A minibinder against a bacterial AIG2 family protein

The target, a bacterial protein of the AIG2 family, has this sequence: MLHWYFAYGSNLDTGRLEDRVGRRNIEWRLARLDGYRLSFDKPANDGSGYAMVVPEKGHTVHGVLYTLQDHELEKLDKHEGAHKRQYVRRTITVTTHEGDSISAECYFAVSPSSGLRPRRVYLDLIINGAKGHNLSPAYIEWLQSLTAVDD

The starting design is an 83-residue minibinder: MEKEEVKEILKRMFKLVNDFHQDAEHAINYLFLNVGKNNPEIRKALYELEDMFVDYSDRVEDILERIAKAAGVDDDEDLFRIR

Folding the sequences together gives this model.
């Protein structure tokens, strides 16, 4: 059974996504999640933050939709720590670049904090994935304007 | 009390496992970006490392959860959130 998965973090890099689920040439499309803002408030062990999405009217998270099989989503659940209550997977509606509304699986942080910033290497991974998929130039510029805890 | 001390020890073990995994992920991300992105051999090795750390973390935490349950301390939601 196939599902759409909406990526906004490290899985923006298709190669990383494919490696994590163990399949090549996974179908993808550009998409956006309206009414949410990208933040870095999922706590890491070093006081930095991992990517998450927060409801916020008037904002948009840009990302990539991938077609995944059930067992591939289960592999992602392990990487995202879903059974460890790190992230929870929920179905949400995203809009493709072409304007289609699609129901997709998306990870949400379970216990977010506030005021956190990503590590440079983690933020750079996200920026690199965004560039690799040619996400909107304004979104990429915004990502590049963010500061990391170790700058 | 005895149960409170057991909870504290288990919290420390969960934290140790989580810290090890997160530190490994940061290192893997660095290697991916700087030496692995365009080198298939290095990339394959980094995937194997990542999978190993995920499996290690899962297996250890599953055992810790079983210990918590058998010891009657698995009702503390904070035990499983420290990571």
């Amino acid at each position: 059974m196939l599902h759409w998965y909406f990526a906004y973090g490290s899985n923006l890099d298709t190669g990383r996504l494919e490696d994590r689920v163990g399949r090549r040439n996974i179908e993808w499309r550009l998409a956006r999640l309206d009414g949410y803002r990208l933040s870095f408030d999922k706590p890491a062990n070093d006081g930095s933050g991992y990517a998450m999405v927060v409801p916020e009217k008037g904002h948009t998270v840009h990302g990539v939709l991938y077609t995944l099989q059930d067992h591939e989503l289960e592999k992602l659940d392990k990487h995202e720590g879903a059974h460890k209550r790190q992230y929870v997977r929920r179905t949400i509606t995203v809009t493709t670049h072409e304007g289609d509304s699609i129901s997709a699986e998306c990870y949400f942080a379970v216990s977010p904090s506030s005021g956190l910033r990503p590590r440079r290497v983690y933020l750079d991974l996200i920026i690199n994935g965004a560039k690799g998929h040619n996400l909107s130039p304004a979104y990429i510029e915004w990502l590049q304007s963010l500061t990391a805890v170790d700058d | 009390m005895e149960k409170e001390e057991v909870k504290e020890i288990l919290k420390r073990m969960f934290k140790l496992v989580n810290d090890f995994h997160q530190d490994a992920e940061h290192a893997i991300n660095y290697l991916f970006l700087n030496v692995g992105k365009n080198n298939p051999e290095i990339r394959k090795a980094l995937y194997e490392l990542e999978d190993m750390f995920v499996d290690y973390s899962d297996r250890v935490e599953d055992i810790l959860e079983r210990i918590a349950k058998a010891a009657g301390v698995d009702d503390d939601e904070d035990l499983f959130r420290i990571r």

The site on the target is rich in charge. One helix presents Arg16, Asp19 and Arg20, beside a second that carries Val121, Asp124 and Leu125. Farther along lie Ala44, Asn45 and Tyr50, and a basic stretch running from Lys78 to Arg85. The binder lays two helices across this surface. All structures and effects described here come from computational prediction, and none has been confirmed by experiment.

The first step swaps binder Phe32 to Tyr and Lys37 to Leu, and the calculation is indifferent. Tyr32 keeps the ring's packing against target Arg16 and Leu125 and adds a hydrogen bond to Asp13, while Leu37 gives up the lysine's hydrogen bond to target Asn128. Gain and loss may cancel. The starting design remains the best design so far, and only favored swaps are carried forward.

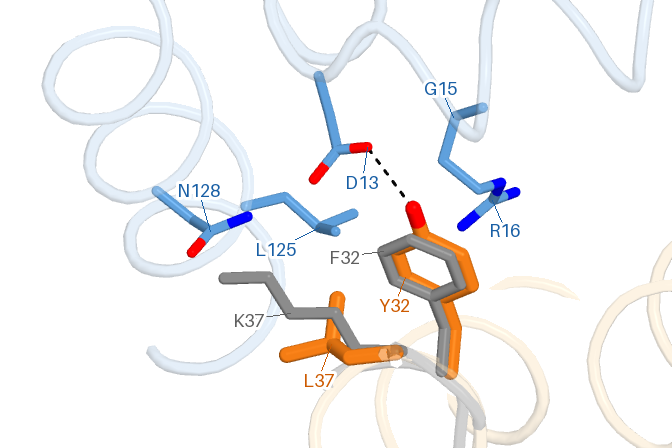
Phe32 to Tyr and Lys37 to Leu near target Asp13, Arg16, Leu125 and Asn128, with old side chains gray, new ones orange and target residues blue. Here and below, any dashes link polar atoms that lie close in one sampled model; some don't hold up in repeat predictions, and the text doesn't count them.

Swapping Glu25 to Asp and Val54 to Pro is disfavored. The complex can no longer be modelled with confidence, so the new contacts are unknown. Glu25 only grazes the target, whereas Val54 rests on target Lys78 and His79 from within the binder's second helix. Proline lacks the backbone NH that a helix needs, making it the likelier cause.

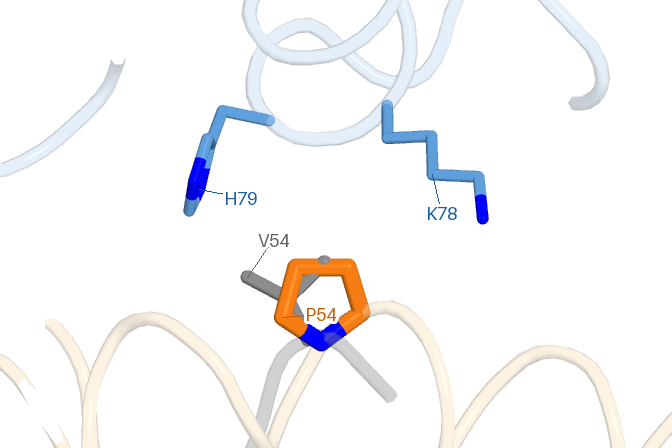
Val54 to Pro beside target Lys78 and His79.

Next come Gln22 to Ile, Lys37 to Arg and Glu61 to Arg, which the calculation disfavors, again without a reliable placement. Gln22 lies against target Ala44 and Asn45 and hydrogen bonds to the backbone of the latter, as an isoleucine side chain cannot. Arg61 puts a positive charge where glutamate paired with target Lys84. Either change could be responsible.

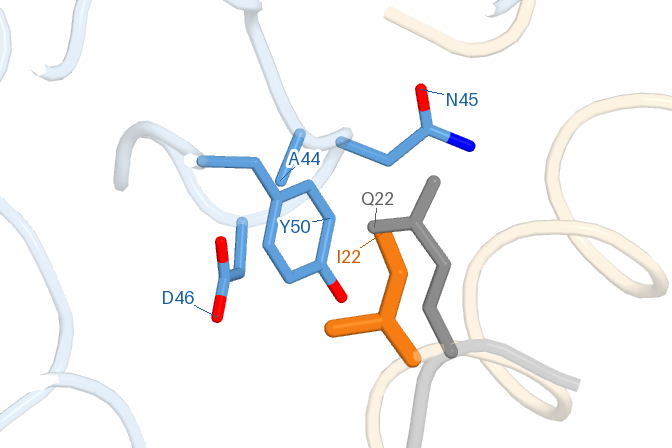
Gln22 to Ile near target Ala44, Asn45 and Tyr50.

The combination of Lys37 to Tyr, Arg43 to Asn and Glu50 to Gln is strongly disfavored and leaves the binder's position uncertain. Arg43 forms a salt bridge with target Asp19, and Glu50 with target Arg16 and Arg20. Neutralizing both removes the charge pairing along this target helix, a plausible reason for so large a setback.

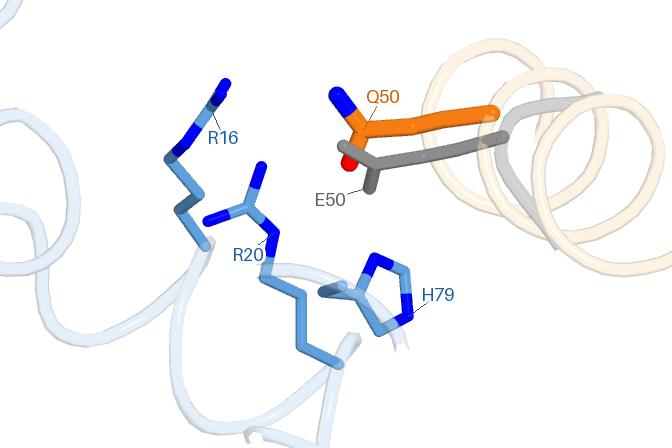
Glu50 to Gln near target Arg16, Arg20 and His79.

With Leu33 to Arg and Glu77 to Trp, the calculation registers no real change. Leu33 covers target Val121, Asp124, Leu125 and Asn128. Arginine keeps contact with the first two and forms a salt bridge with Asp124, apparently trading nonpolar coverage for charge pairing. Trp77 forfeits the glutamate's salt bridge with target Arg85. Neither swap is kept.

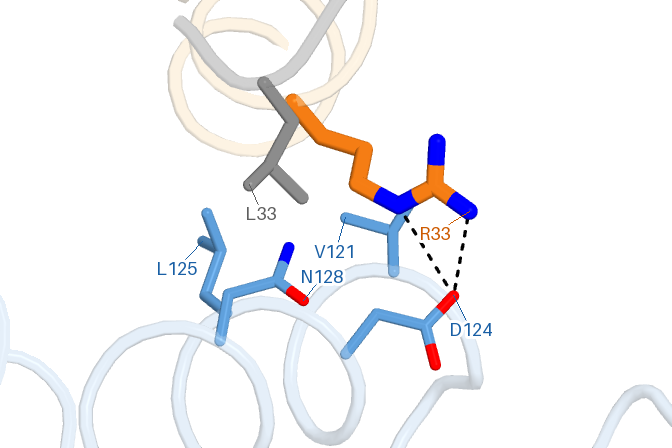
Leu33 to Arg among target Val121, Asp124, Leu125 and Asn128.

Changing binder Asp19 to Ser and Glu77 to Asp is neither favored nor disfavored. Serine still hydrogen bonds to target Asn45, though it no longer packs there. The shorter Asp77 makes no lasting contact, which suggests that the link from this binder loop to target Arg85 is dispensable.

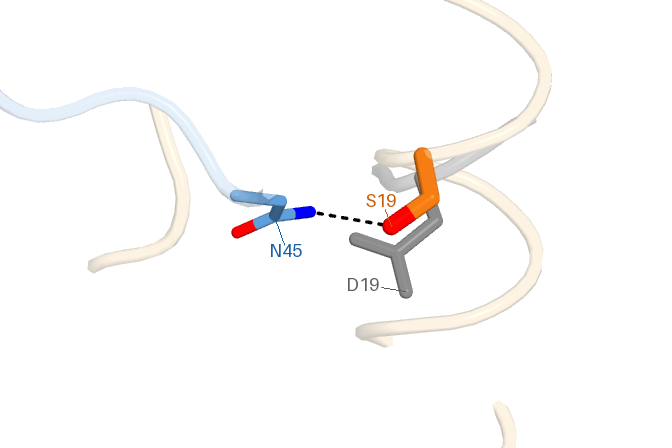
Binder Asp19 to Ser beside target Asn45.

The calculation strongly disfavors the next step, Gln22 to Leu, His26 to Met and Asp58 to Ala, and finds no dependable arrangement of the two chains. Leucine cannot make the hydrogen bond to the target Asn45 backbone. Methionine replaces a ring that sits against target Tyr50 and Arg119, and alanine removes a carboxylate paired with target Lys78 and Lys84. The cost cannot be divided among them.

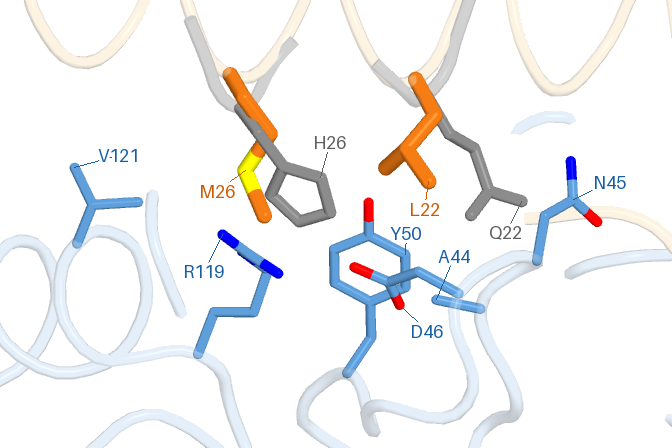
His26 to Met and Gln22 to Leu near target Ala44, Asn45, Tyr50 and Arg119.

Gln22 to Trp together with Asp23 to Asn is disfavored, and the predicted complex is too uncertain to read. Asp23 has only marginal contact with target Asn45, and its replacement is similar in size. Suspicion therefore falls on the bulky indole, which may not fit where the slender glutamine reaches the target backbone.

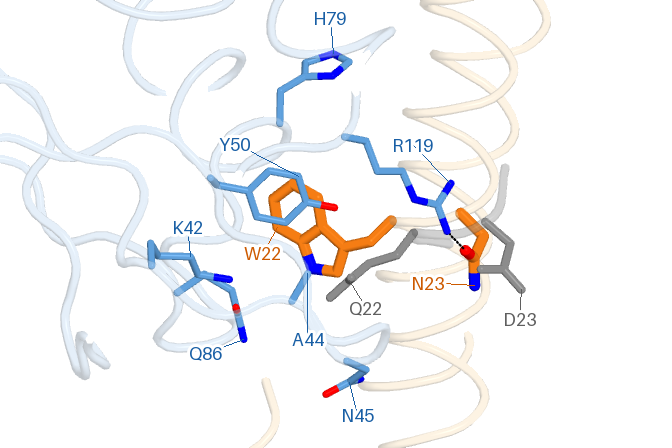
Gln22 to Trp and Asp23 to Asn near target Ala44, Asn45, Tyr50 and Gln86.

Swapping Leu33 to Gln and Glu77 to Gln leaves the calculation unmoved. Gln33 merely brushes the target patch around Val121 and Leu125, and Gln77 scarcely reaches target Arg85. Binder His26 meanwhile leaves target Tyr50 and hydrogen bonds to Asn45. The contacts do not clearly explain why the lost packing costs so little.

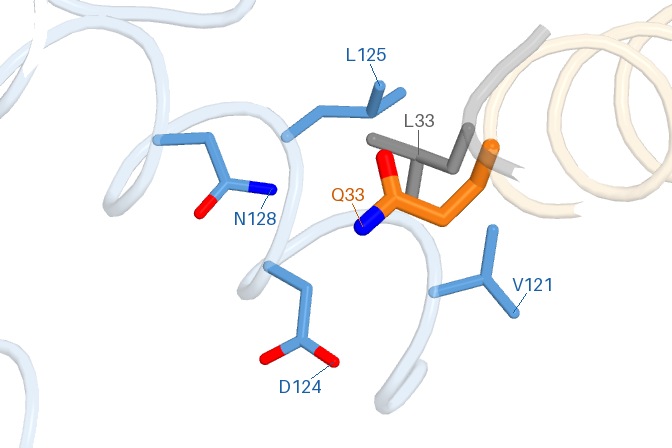
Leu33 to Gln near target Val121, Asp124, Leu125 and Asn128.

Gln22 to Lys, Lys37 to Leu and Glu77 to Arg are together strongly disfavored, with no trustworthy model of the complex. Leu37 was tolerated earlier, as was the loss of the Glu77 salt bridge, so the new positive charges are the likelier problem. Lys22 would lie near target Lys42, and Arg77 could repel target Arg85.

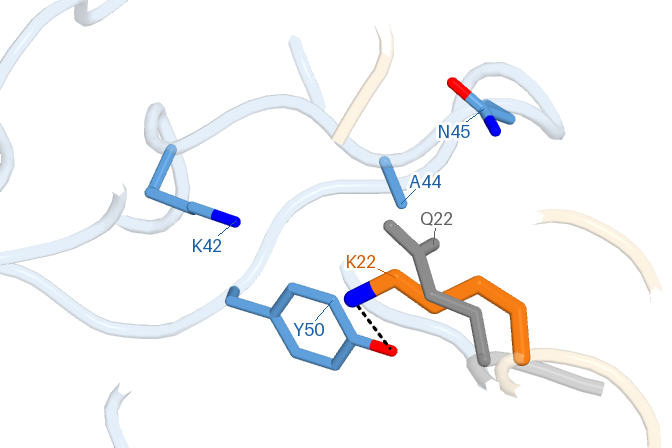
Gln22 to Lys near target Lys42, Ala44, Asn45 and Tyr50.

The step that swaps Leu33 to Met and Tyr47 to Ile is favored by the calculation. Flexible, nonpolar methionine keeps the packing on target Val121, Asp124 and Leu125, while isoleucine rests on target Asp19 as tyrosine did. Elsewhere, binder Lys37 gains a salt bridge with target Asp13 and binder His26 moves from target Tyr50 to Asp151, although hydrogen bonds to target Asn45 and His83 are lost. The benefit may come from this resettling, and neither swap can claim it alone. Both enter the best design so far.

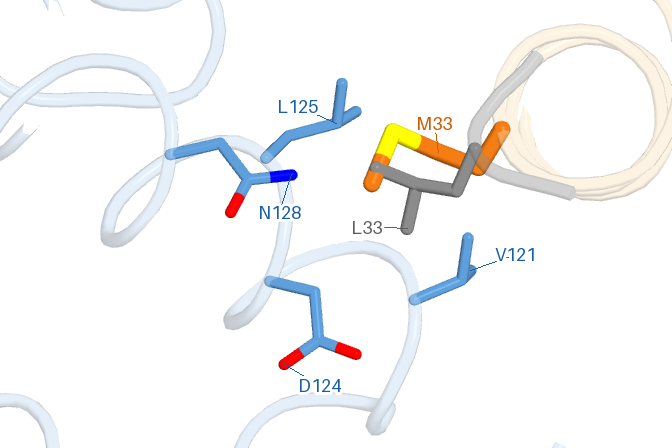
Leu33 to Met among target Val121, Asp124, Leu125 and Asn128.

On this background, Phe32 to Asn with Ile47 to Arg is strongly disfavored. The phenyl ring packs against target Gly15, Arg16 and Leu125, whereas the small, polar asparagine holds no steady contact. Arg47 gains a salt bridge with target Asp19, but those from binder Lys37 to target Asp13 and binder Glu50 to target Arg16 disappear. Removing the ring probably loosens this end of the interface, although the added arginine may share the blame.

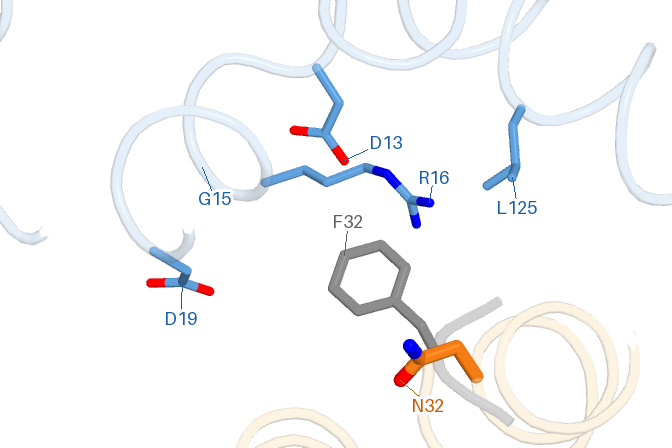
Phe32 to Asn near target Gly15, Arg16 and Leu125.

The calculation favors Asn29 to Asp combined with Arg83 to Asn. Asn29 hydrogen bonds to target Arg16. Aspartate, nearly identical in shape, forms salt bridges with both Arg16 and Arg20 while preserving the packing on target Val121 and Leu125. Binder residue 83 has little contact in either form, though removing its positive charge may also help near a basic surface. The new salt bridges are the most direct explanation, and both swaps are carried forward.

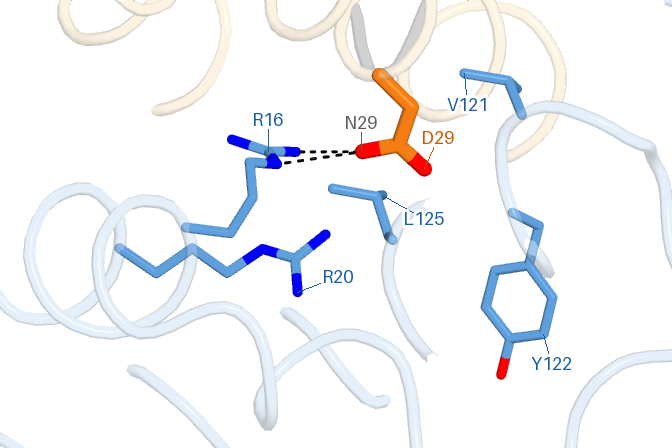
Asn29 to Asp near target Arg16, Arg20, Val121 and Leu125.

Gln22 to Glu with Tyr30 to Ile proves neutral. Glutamate retains the hydrogen bond to the target Asn45 backbone and adds a salt bridge with Lys42, but loses packing on Ala44 and Tyr50. Ile30 touches target Val121 where tyrosine touched Asp151. Glutamate's resemblance to glutamine may be why it is tolerated, but the best design so far keeps Gln22 and Tyr30.

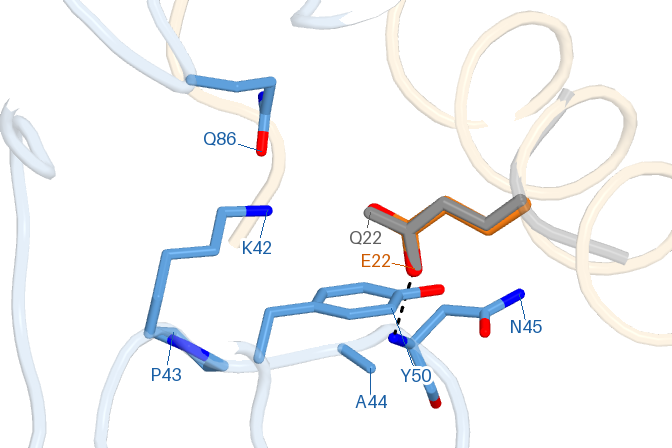
Gln22 to Glu near target Lys42, Ala44, Asn45 and Tyr50.

Swapping binder Asp19 to Asn and Phe32 to Tyr makes no appreciable difference to the calculation. Asn19 stays against target Asn45 and gains a hydrogen bond involving the backbone. Tyr32 again preserves the ring's packing and reaches target Asp13 with its hydroxyl. Binder Glu25, however, loses its salt bridges with target Arg16 and Arg20, perhaps offsetting those gains.

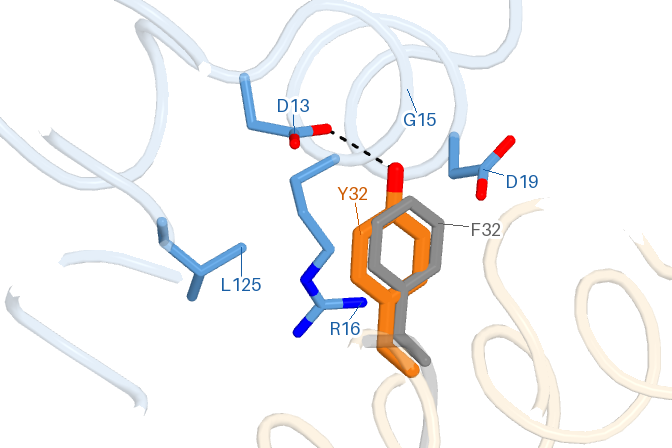
Phe32 to Tyr near target Asp13, Gly15, Arg16 and Leu125.

Ile47 to Tyr, paired with Glu65 to Gly, is disfavored. The restored tyrosine still lies on target Asp19, but binder Asp29 loses its salt bridge with target Arg20, and binder Tyr30 and Phe32 lose contact with target Asp151 and Gly15, respectively. The larger ring may shift the binder. Alternatively, glycine may weaken the second helix, even though Glu65 hardly meets the target here.

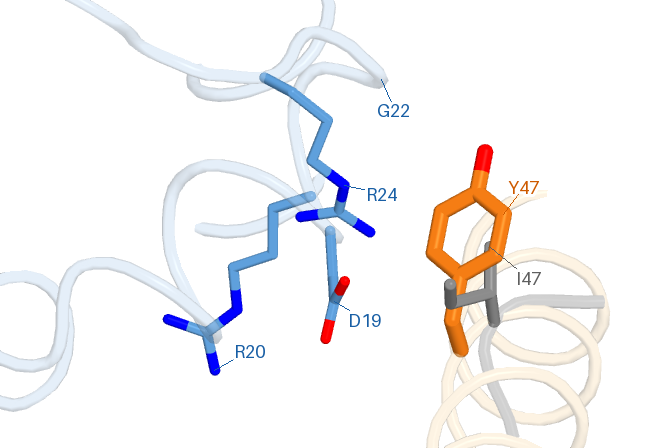
Ile47 to Tyr near target Asp19, Arg20 and Arg24.

The calculation disfavors Arg43 to Tyr, Ile47 to Asn and Asp58 to Arg. Each new side chain finds a hydrogen bond: Tyr43 with target Asp13 and the Arg16 backbone, Asn47 with target Asp19, and Arg58 with target His83. Yet the salt bridges from binder Arg43 to target Asp19 and binder Asp29 to target Arg20 are gone, and Arg58 brings a positive charge against target Lys78. The added hydrogen bonds appear not to repay the poorer charge match.

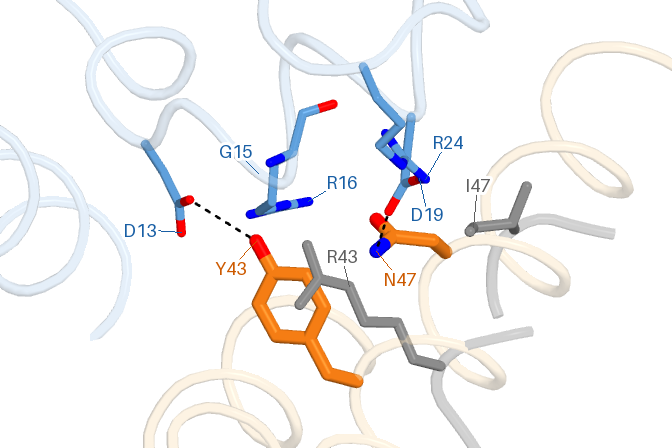
Arg43 to Tyr and Ile47 to Asn near target Asp13, Gly15, Arg16 and Asp19.

Glu48 to Ile, Asp51 to Asn and Asp58 to Ser are together favored. Neither Ile48 nor Asn51 holds a steady contact, and Ser58 packs on target Lys78 as aspartate did, so the swapped residues do not themselves explain the gain. The changes appear on the binder's first helix, where His21 hydrogen bonds to the target His79 backbone, His26 hydrogen bonds to target Asp151, and Phe32 reaches target Asp13. Binder Glu25 loses its salt bridge with target Arg16. All three swaps are kept.

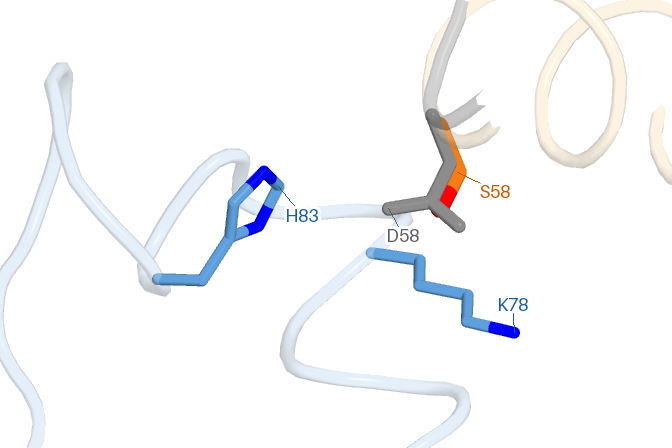
Asp58 to Ser beside target Lys78 and His83.

This last design is the best overall. It carries Asp29, Met33, Ile47, Ile48, Asn51, Ser58 and Asn83, has a confidently modelled interface, and is strongly favored over the start by the calculation. Its sequence is: MEKEEVKEILKRMFKLVNDFHQDAEHAIDYLFMNVGKNNPEIRKALIILENMFVDYSSRVEDILERIAKAAGVDDDEDLFRIN

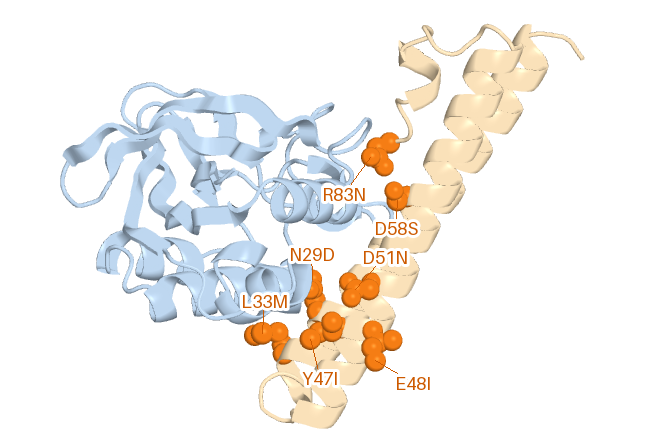
The final complex, with the target pale blue, the binder pale orange and side chains that differ from the start shown as orange spheres.

The predictions favor a binder that complements the charges on the target's Arg16 helix, with acidic side chains at binder positions 29 and 50 facing Arg16 and Arg20, and arginine at 43 facing Asp19. Next to these, they favor an aromatic ring, Phe or Tyr, at binder position 32, methionine at 33 over target Val121 and Leu125, and isoleucine at 47, though position 33 also tolerates polar residues. Binder position 22 is best left as glutamine or glutamate, both of which hydrogen bond to the target Asn45 backbone. Binder His26 and Val54 supply contacts worth retaining, while positions 19 and 77 are permissive and a small serine is acceptable at 58.

The disfavored designs suggest avoiding hydrophobic, bulky or basic residues at binder position 22, a small polar residue at 32, proline or glycine within the second helix, and new positive charges facing the target's Lys78 to Arg85 stretch. Because every step combines swaps, these preferences for individual positions remain inferences.